The target was the bacterial co-chaperonin GroES.

Target sequence: MTRKKLNLKPAAGYVLLEPMEAEEKTASGIYLPDSASEKPQQGKVLAVGPDEVTDSGTVRKSSTKAGDIVIYKKWGGNEVKLDGKEYLFAKFDDILAIVQ

Starting minibinder: STYRARNRIRYEQQPNGLFEVTRVRMLVRDENGVVLAIDVRLEELSERDARRIIRLLRRLIRRLRRLPPSRDRREALRAAREVIRILRRWLRQQ

Predicted complex (target, then binder):
Amino acid sequence: MTRKKLNLKPAAGYVLLEPMEAEEKTASGIYLPDSASEKPQQGKVLAVGPDEVTDSGTVRKSSTKAGDIVIYKKWGGNEVKLDGKEYLFAKFDDILAIVQ
Amino acid sequence: STYRARNRIRYEQQPNGLFEVTRVRMLVRDENGVVLAIDVRLEELSERDARRIIRLLRRLIRRLRRLPPSRDRREALRAAREVIRILRRWLRQQ
């Protein structure tokens, strides 16, 4: 029996990230504006999806590449937990900066 | 008023190999800032809270429907309906 390696390829307009910060222990609920956290997070780029062509024909590109450390928005994207490990599919627009 | 909504949904592979939603997050902003933030882990969610969230999102949808058509309006409607769909499915499974 062979161990499965991660083989996730992001769809157009998505970047696959490995979050570098531990999951927050936040109580479930509905929050008012004063309690909502918008602090950006850091993660490592594992893969970059193809350019996205929007309905208007605009092409959205990413300046990121695999191996980059990026700062990204706390809200948005989709998380996938597979084999006990968490991944984030973030949209190109959710990337705020590349750490250099 | 303009509303922008962003979802972050966590999918987790279950022992049967299928993916299930395990966490639902949603942020709604207007021109003045954040007006609603939702962060629920489905394993900790009560049916009462699920129904409460659905009612709040239905109210948001009614407000959105009164606005002129726009991309932001369409995306906010889609985001709200996505969360409602997830919570309704979860409620049926309880």
């Amino acid at each position: 029996m062979t161990r499965k390696k991660l083989n996730l390829k992001p769809a157009a307009g998505y970047v696959l990230l490995e979050p570098m910060e531990a999951e927050e222990k936040t109580a479930s609920g509905i929050y008012l504006p004063d309690s909502a956290s918008e602090k950006p997070q850091q993660g490592k780029v594992l893969a970059v999806g193809p350019d996205e062509v929007t309905d208007s024909g605009t092409v959205r590109k990413s300046s990121t590449k695999a191996g980059d450390i990026v700062i990204y928005k706390k809200w948005g994207g989709n998380e996938v937990k597979l084999d006990g490990k968490e991944y984030l599919f973030a949209k190109f627009d959710d990337i705020l900066a590349i750490v250099q | 008023s303009t509303y922008r909504a962003r979802n972050r949904i966590r999918y987790e592979q279950q022992p049967n190999g299928l993916f299930e939603v395990t966490r639902v997050r949603m942020l709604v902003r207007d021109e003045n800032g954040v007006v609603l933030a939702i962060d629920v882990r489905l394993e900790e969610l009560s049916e009462r809270d699920a129904r409460r969230i659905i009612r709040l999102l239905r109210r948001l949808i009614r407000r959105l429907r009164r606005l002129p058509p726009s991309r932001d309006r369409r995306e906010a409607l889609r985001a709200a309906r996505e969360v409602i769909r997830i919570l309704r499915r979860w409620l049926r499974q309880q």

Every structure and outcome here was computed, and none came from a binding measurement.

## Design 1

Versus the starting binder, p.Ala37Ile + p.Asp39Glu was predicted to bind more strongly. Both positions lay on the binder's third strand and kept their backbone hydrogen bonds to target Tyr31 and Gly29. The larger Ile37 added packing against Tyr31, Pro33 and Trp75, while the longer Glu39 reached Thr26 and Ser28. Fuller coverage of the target probably helped, and this became the running best.

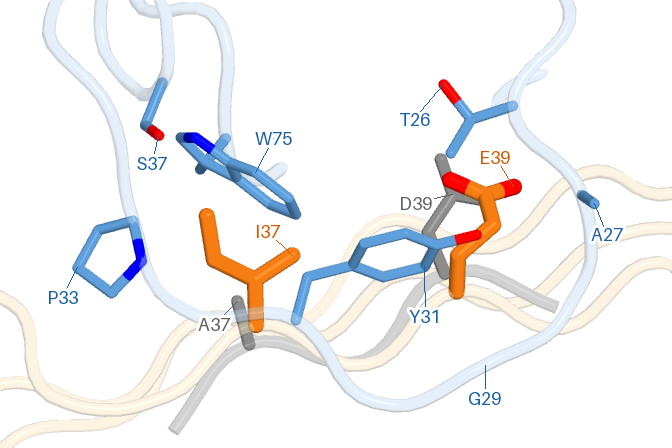
p.Ala37Ile + p.Asp39Glu near target Thr26, Tyr31, Pro33 and Trp75, with old side chains gray, new ones orange and target residues blue. Throughout, dashed lines are the polar contacts of just the one model drawn; a bond that most other predictions lack is treated as absent in the text.

## Design 2

Adding p.Asn7Leu + p.Arg8Gln + p.Arg23Glu was expected to make binding much weaker. No reliable complex emerged. Binder Arg8, on the first strand, had formed a salt bridge with target Glu79, and Arg23, on the second, with target Glu23. Removing positive charge beside these acids was a plausible cause.

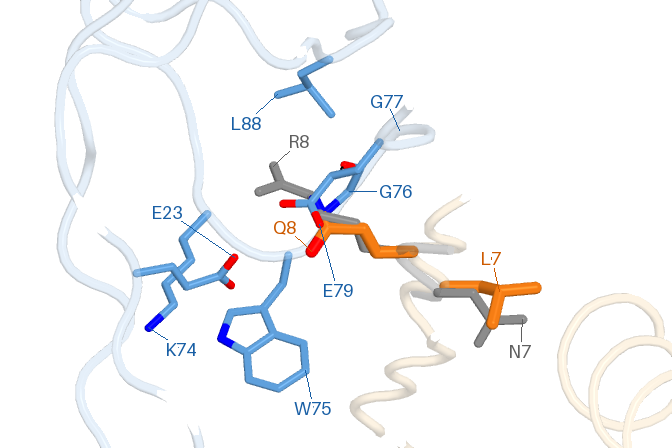
p.Asn7Leu + p.Arg8Gln near target Lys74, Gly76 and Glu79.

## Design 3

With p.Arg8Lys + p.Gln13Glu installed, the binder was predicted to be about equivalent. Lys8 gave up arginine's salt bridge to target Glu79 and several hydrogen bonds, but still bonded to the Lys74 backbone. Glu13 kept the strand pairing with target Lys81, though it approached the like-charged Asp83. The running best stayed.

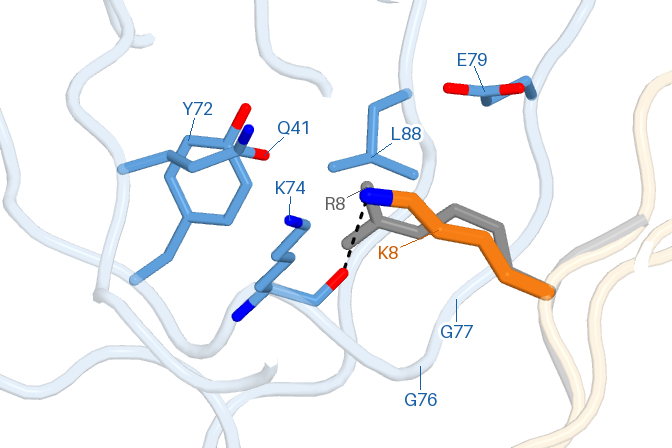
p.Arg8Lys near target Gln41, Lys74, Gly76 and Glu79.

## Design 4

The combination p.Ile9Val + p.Tyr11Leu + p.Gln13Glu + p.Glu39Asp gave a far poorer predicted binder than the running best. Backbone pairing survived, but Leu11 lost tyrosine's contact with target Asn78. Asp39 hydrogen-bonded to target Thr26 but no longer lay against Ser28. Smaller side chains may have left the interface underfilled.

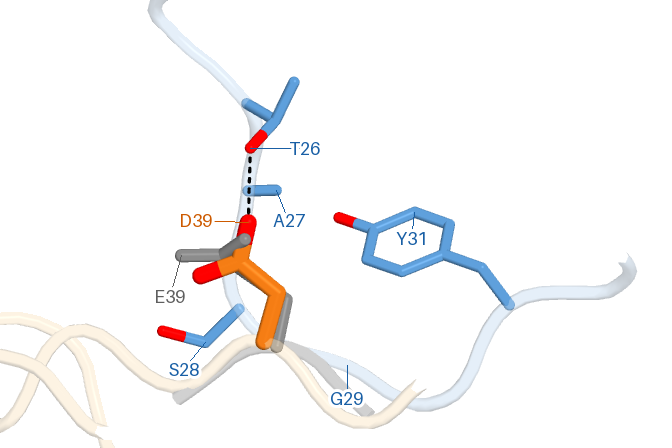
p.Glu39Asp near target Thr26, Ser28 and Tyr31.

## Design 5

In the mutant p.Arg8Gln + p.Ile38Phe, predicted binding was greatly diminished. Neutral Gln8 kept hydrogen bonds to the target backbone at Lys74 and Gly76 but lost the Glu79 salt bridge. Phe38 gained contact with target Ile30, while its neighbors Ile37 and Glu39 lost Pro33 and Thr26, respectively. Either the missing charge or a disturbed third strand could have been responsible.

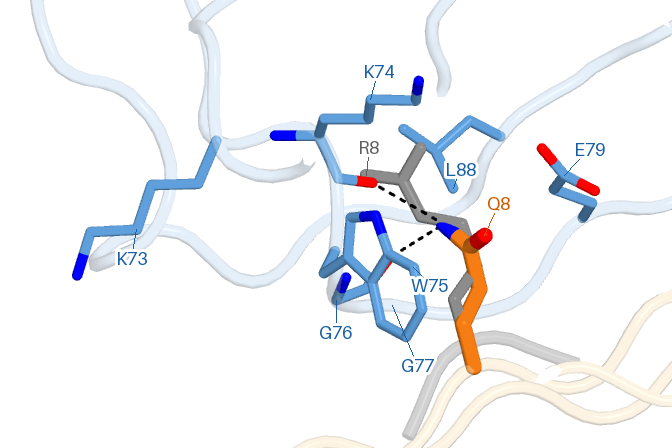
p.Arg8Gln near target Lys74, Gly76 and Glu79.

## Design 6

Versus the running best, p.Arg8Lys + p.Gln13Glu + p.Phe19Met was probably the stronger binder by prediction, and all three mutations were carried forward. Lys8 again bonded to the target's Lys74 backbone, and Glu13 now bonded to that of Asp83. Only p.Phe19Met, on the second strand, separated this from design 3, so it apparently tipped the balance. Its own contacts did not explain why: methionine merely grazed target Val80 and Leu82, where phenylalanine had rested.

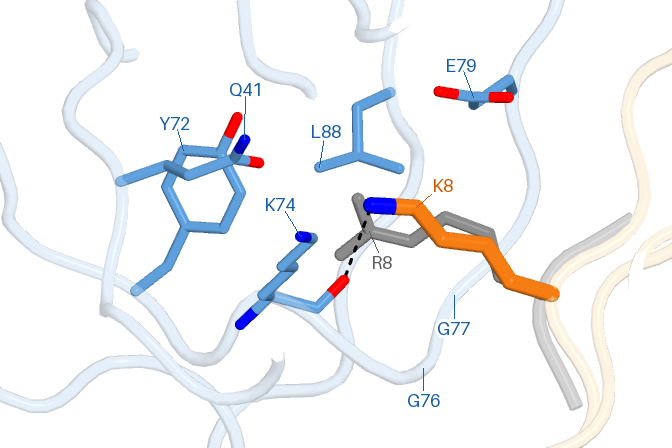
p.Arg8Lys near target Lys74, Gly76, Glu79 and Leu88.

## Design 7

Adding p.Glu13Arg + p.Met26Pro + p.Leu27Ile + p.Val40Leu was expected to weaken binding severely. The binder could not be placed with confidence. Proline lacks a backbone NH and may have disrupted the second strand, just where binder Leu27 had leaned on target Trp75. The other three mutations could also have contributed.

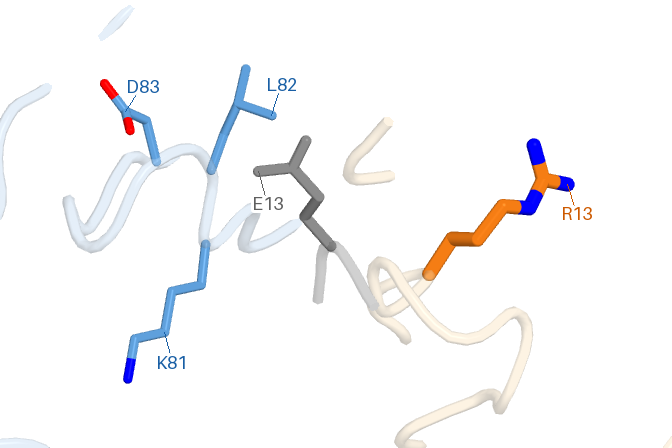
p.Glu13Arg, laid onto the earlier design's pose, near target Lys81, Leu82 and Asp83.

## Design 8

With p.Ile9Val + p.Glu39Asp installed, the binder was predicted to be inferior. Val9 preserved the backbone pairing with target Glu79. Asp39 exchanged glutamate's packing against target Thr26, Ser28 and Tyr31 for a hydrogen bond to Thr26. As in design 4, this suggested that reach mattered at position 39, though Val9 was present both times.

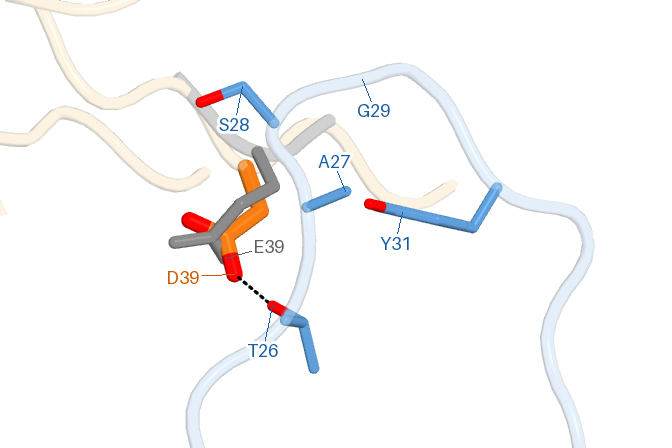
p.Glu39Asp near target Thr26, Ser28, Gly29 and Tyr31.

## Design 9

The pair p.Arg10Gln + p.Arg25Lys gave a much poorer predicted binder than the running best. Arg10, on the first strand, had made salt bridges with target Glu23 and Glu86, whereas Gln10 offered only hydrogen bonds to Glu79 and Glu86. Lys25 stayed against target Trp75 and picked up Glu23, but lost a bond to the Glu24 backbone. This acidic patch seemed to prefer a cation at position 10.

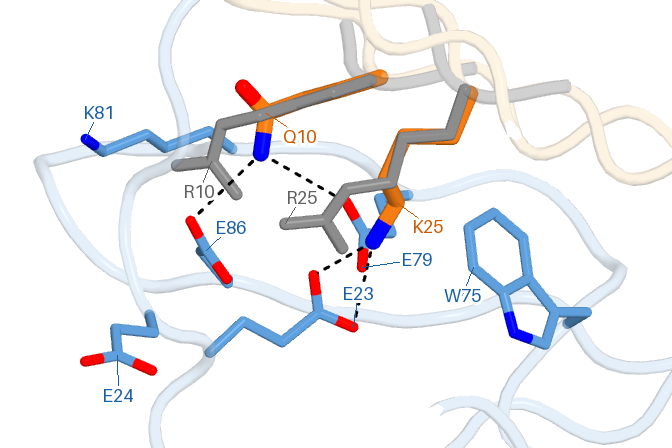
p.Arg10Gln + p.Arg25Lys near target Glu23, Trp75, Glu79 and Glu86.

## Design 10

In the mutant p.Arg10Asp + p.Val34His + p.Glu39His, predicted binding fell steeply, leaving no trustworthy pose. Asp10 would have faced the target glutamates that arginine had attracted, making repulsion a reasonable suspect. The histidines also replaced residues that had touched target Pro33 and Tyr31.

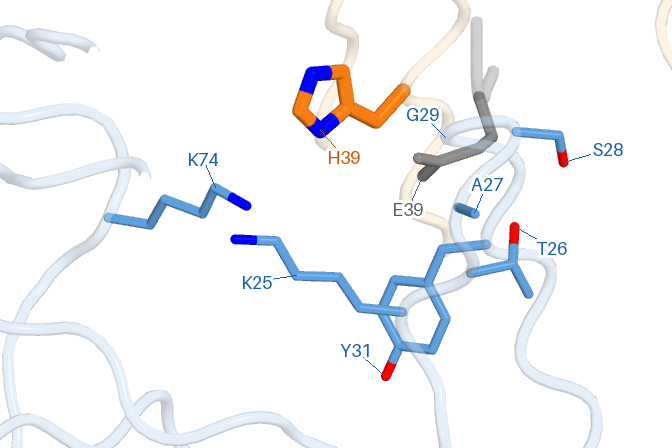
p.Glu39His near target Thr26, Ser28 and Tyr31.

## Design 11

Versus the running best, p.Lys8Gln + p.Leu27Arg was predicted to be by far the weaker binder. Gln8 bonded to the target backbone at Lys74 and Gly76. Arg27 kept leucine's contact with target Trp75 and formed a salt bridge with Glu38, which binder Arg29 lost. Every design with Gln8 had fared badly, suggesting a preference for positive charge near target Glu79, although this mutation was never tried alone.

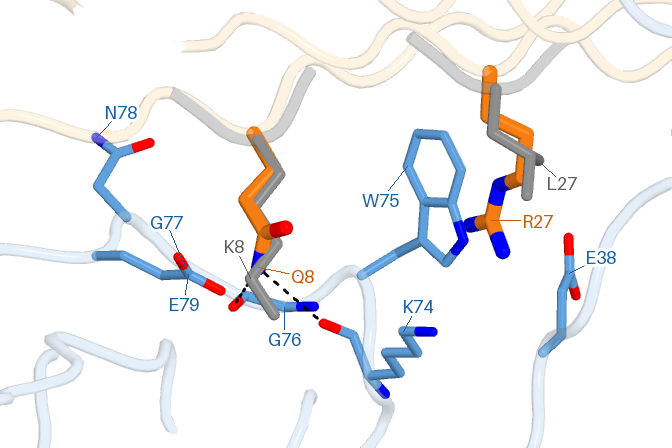
p.Lys8Gln + p.Leu27Arg near target Glu38, Lys74, Trp75 and Glu79.

## Design 12

Adding p.Leu36Glu + p.Ile37Ala + p.Ile53Glu + p.Leu56Phe was expected to make binding much weaker. Ala37 no longer reached target Pro33 or Trp75, and Glu36, like leucine before it, only brushed the target. On the binder's first helix, Glu53 set a charge against hydrophobic target Ile30, while Phe56 lost contact with it. Poorer nonpolar packing probably underlay the decline.

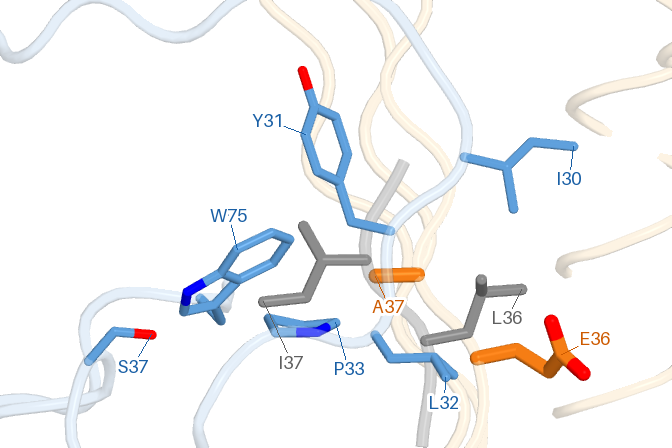
p.Leu36Glu + p.Ile37Ala near target Ile30, Tyr31, Pro33 and Trp75.

## Design 13

With p.Tyr11Asn + p.Leu36Ile + p.Glu39Gln installed, the binder was predicted to be far inferior. Without a dependable pose, the new contacts were unknown. Binder Tyr11 had covered target Asn78, so losing its ring may have hurt, as might removing the charge from Glu39 beside target Thr26 and Ser28.

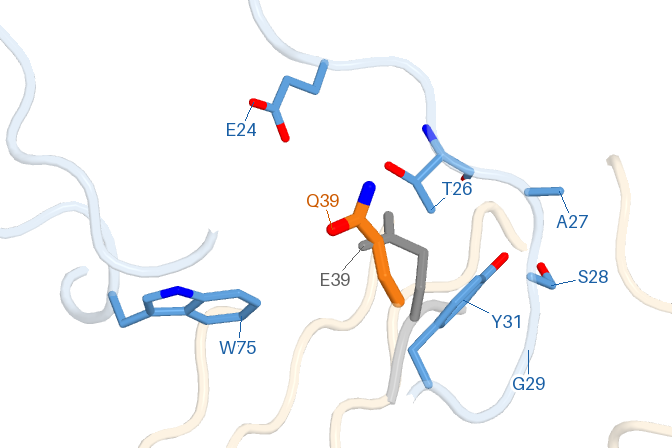
p.Glu39Gln, laid onto the earlier design's pose, near target Thr26, Ser28 and Tyr31.

## Design 14

The combination p.Glu12Met + p.Glu13Gln + p.Glu44Tyr + p.Leu45Ile gave a much poorer predicted binder, with no settled placement. Binder Glu12 had lain against target Lys81, and methionine could not complement that charge. Gln13 had been tolerated earlier, and loop residues 44 and 45 had only skimmed the target near Ser28. The old contacts did little to explain so large a loss.

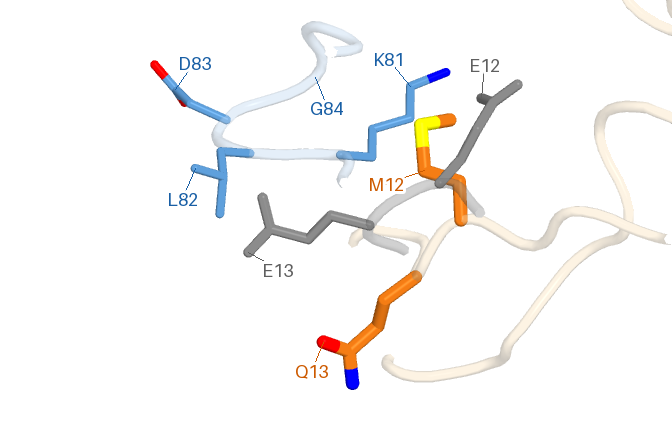
p.Glu12Met + p.Glu13Gln near target Lys81, Leu82 and Asp83.

## Design 15

In the mutant p.Tyr11Trp + p.Arg29Gly + p.Val35Asn + p.Leu36Arg, predicted binding was enhanced. Trp11 kept an aromatic ring against target Asn78 and added a hydrogen bond to it. On the third strand, light contacts became firmer, with Asn35 against target Pro33 and Arg36 along Ile30 and Leu32. These gains apparently outweighed the loss of binder Arg29's salt bridge to target Glu38. All four mutations entered the running best.

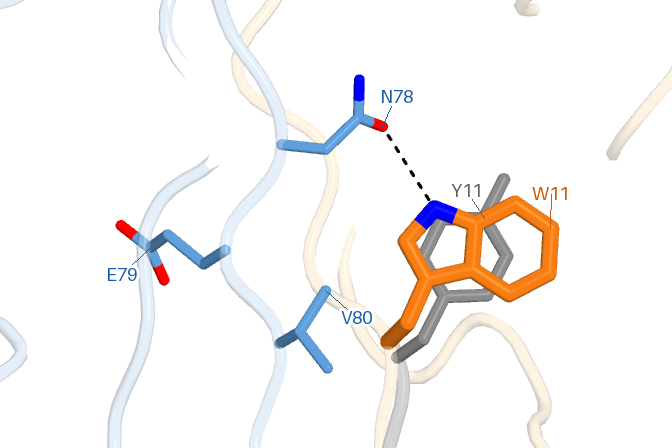
p.Tyr11Trp near target Asn78, Glu79 and Val80.

## Design 16

Versus the running best, p.Arg6Lys + p.Met26Leu was predicted to be the stronger binder, and both mutations were kept. Arg6, on the first strand, had paired with target Asp94 but sat near the positive Lys73. Lys6 instead paired with target Glu38 and stayed against Trp75, while Leu26, like methionine, only grazed Trp75. Relief of charge repulsion may have contributed.

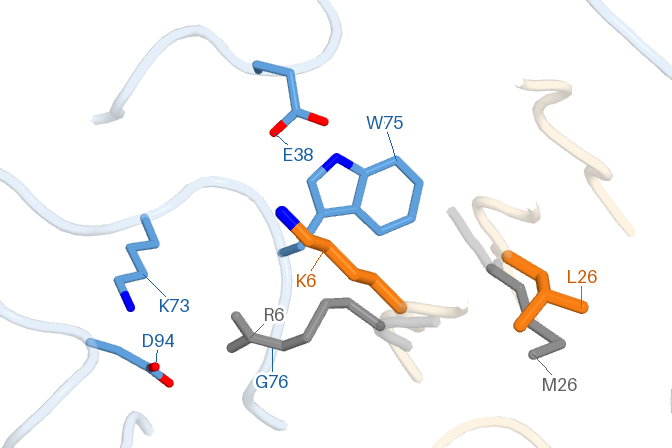
p.Arg6Lys + p.Met26Leu near target Glu38, Lys73, Trp75 and Asp94.

## What the predictions favored

Design 16 was the best overall, combining the mutations of designs 1, 6, 15 and 16. It was predicted to bind far better than the start, with a confidently modelled interface.

Final minibinder: STYRAKNKIRWEEQPNGLMEVTRVRLLVGDENGVNRIIEVRLEELSERDARRIIRLLRRLIRRLRRLPPSRDRREALRAAREVIRILRRWLRQQ

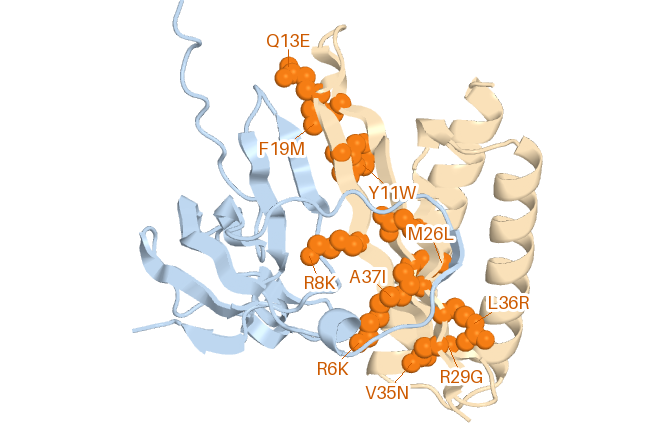
The final complex, with the target pale blue, the binder pale orange and side chains that differ from the start as orange spheres.

The predictions favored a binder that paired backbones with two stretches of GroES: positions 7, 9, 11 and 13 along target Gly76 to Lys81, and positions 37 and 39 along Tyr31 and Gly29. They favored lysine or arginine at binder position 8 and arginine at 10, facing the target's acidic patch of Glu23, Glu79 and Glu86, with lysine at 6 near Glu38.

Packing was best served by an aromatic residue at binder position 11 against target Asn78, isoleucine at 37 against Pro33 and Trp75, and glutamate at 39 across Thr26, Ser28 and Tyr31. Methionine was preferred to phenylalanine at 19.

Most mutations were tried in groups, so individual preferences remained inferences. With that caution, the predictions argued against neutral or acidic residues facing the target's glutamates, smaller side chains at 11, 37 and 39, an acid at 53 beside target Ile30, and proline within a binder strand.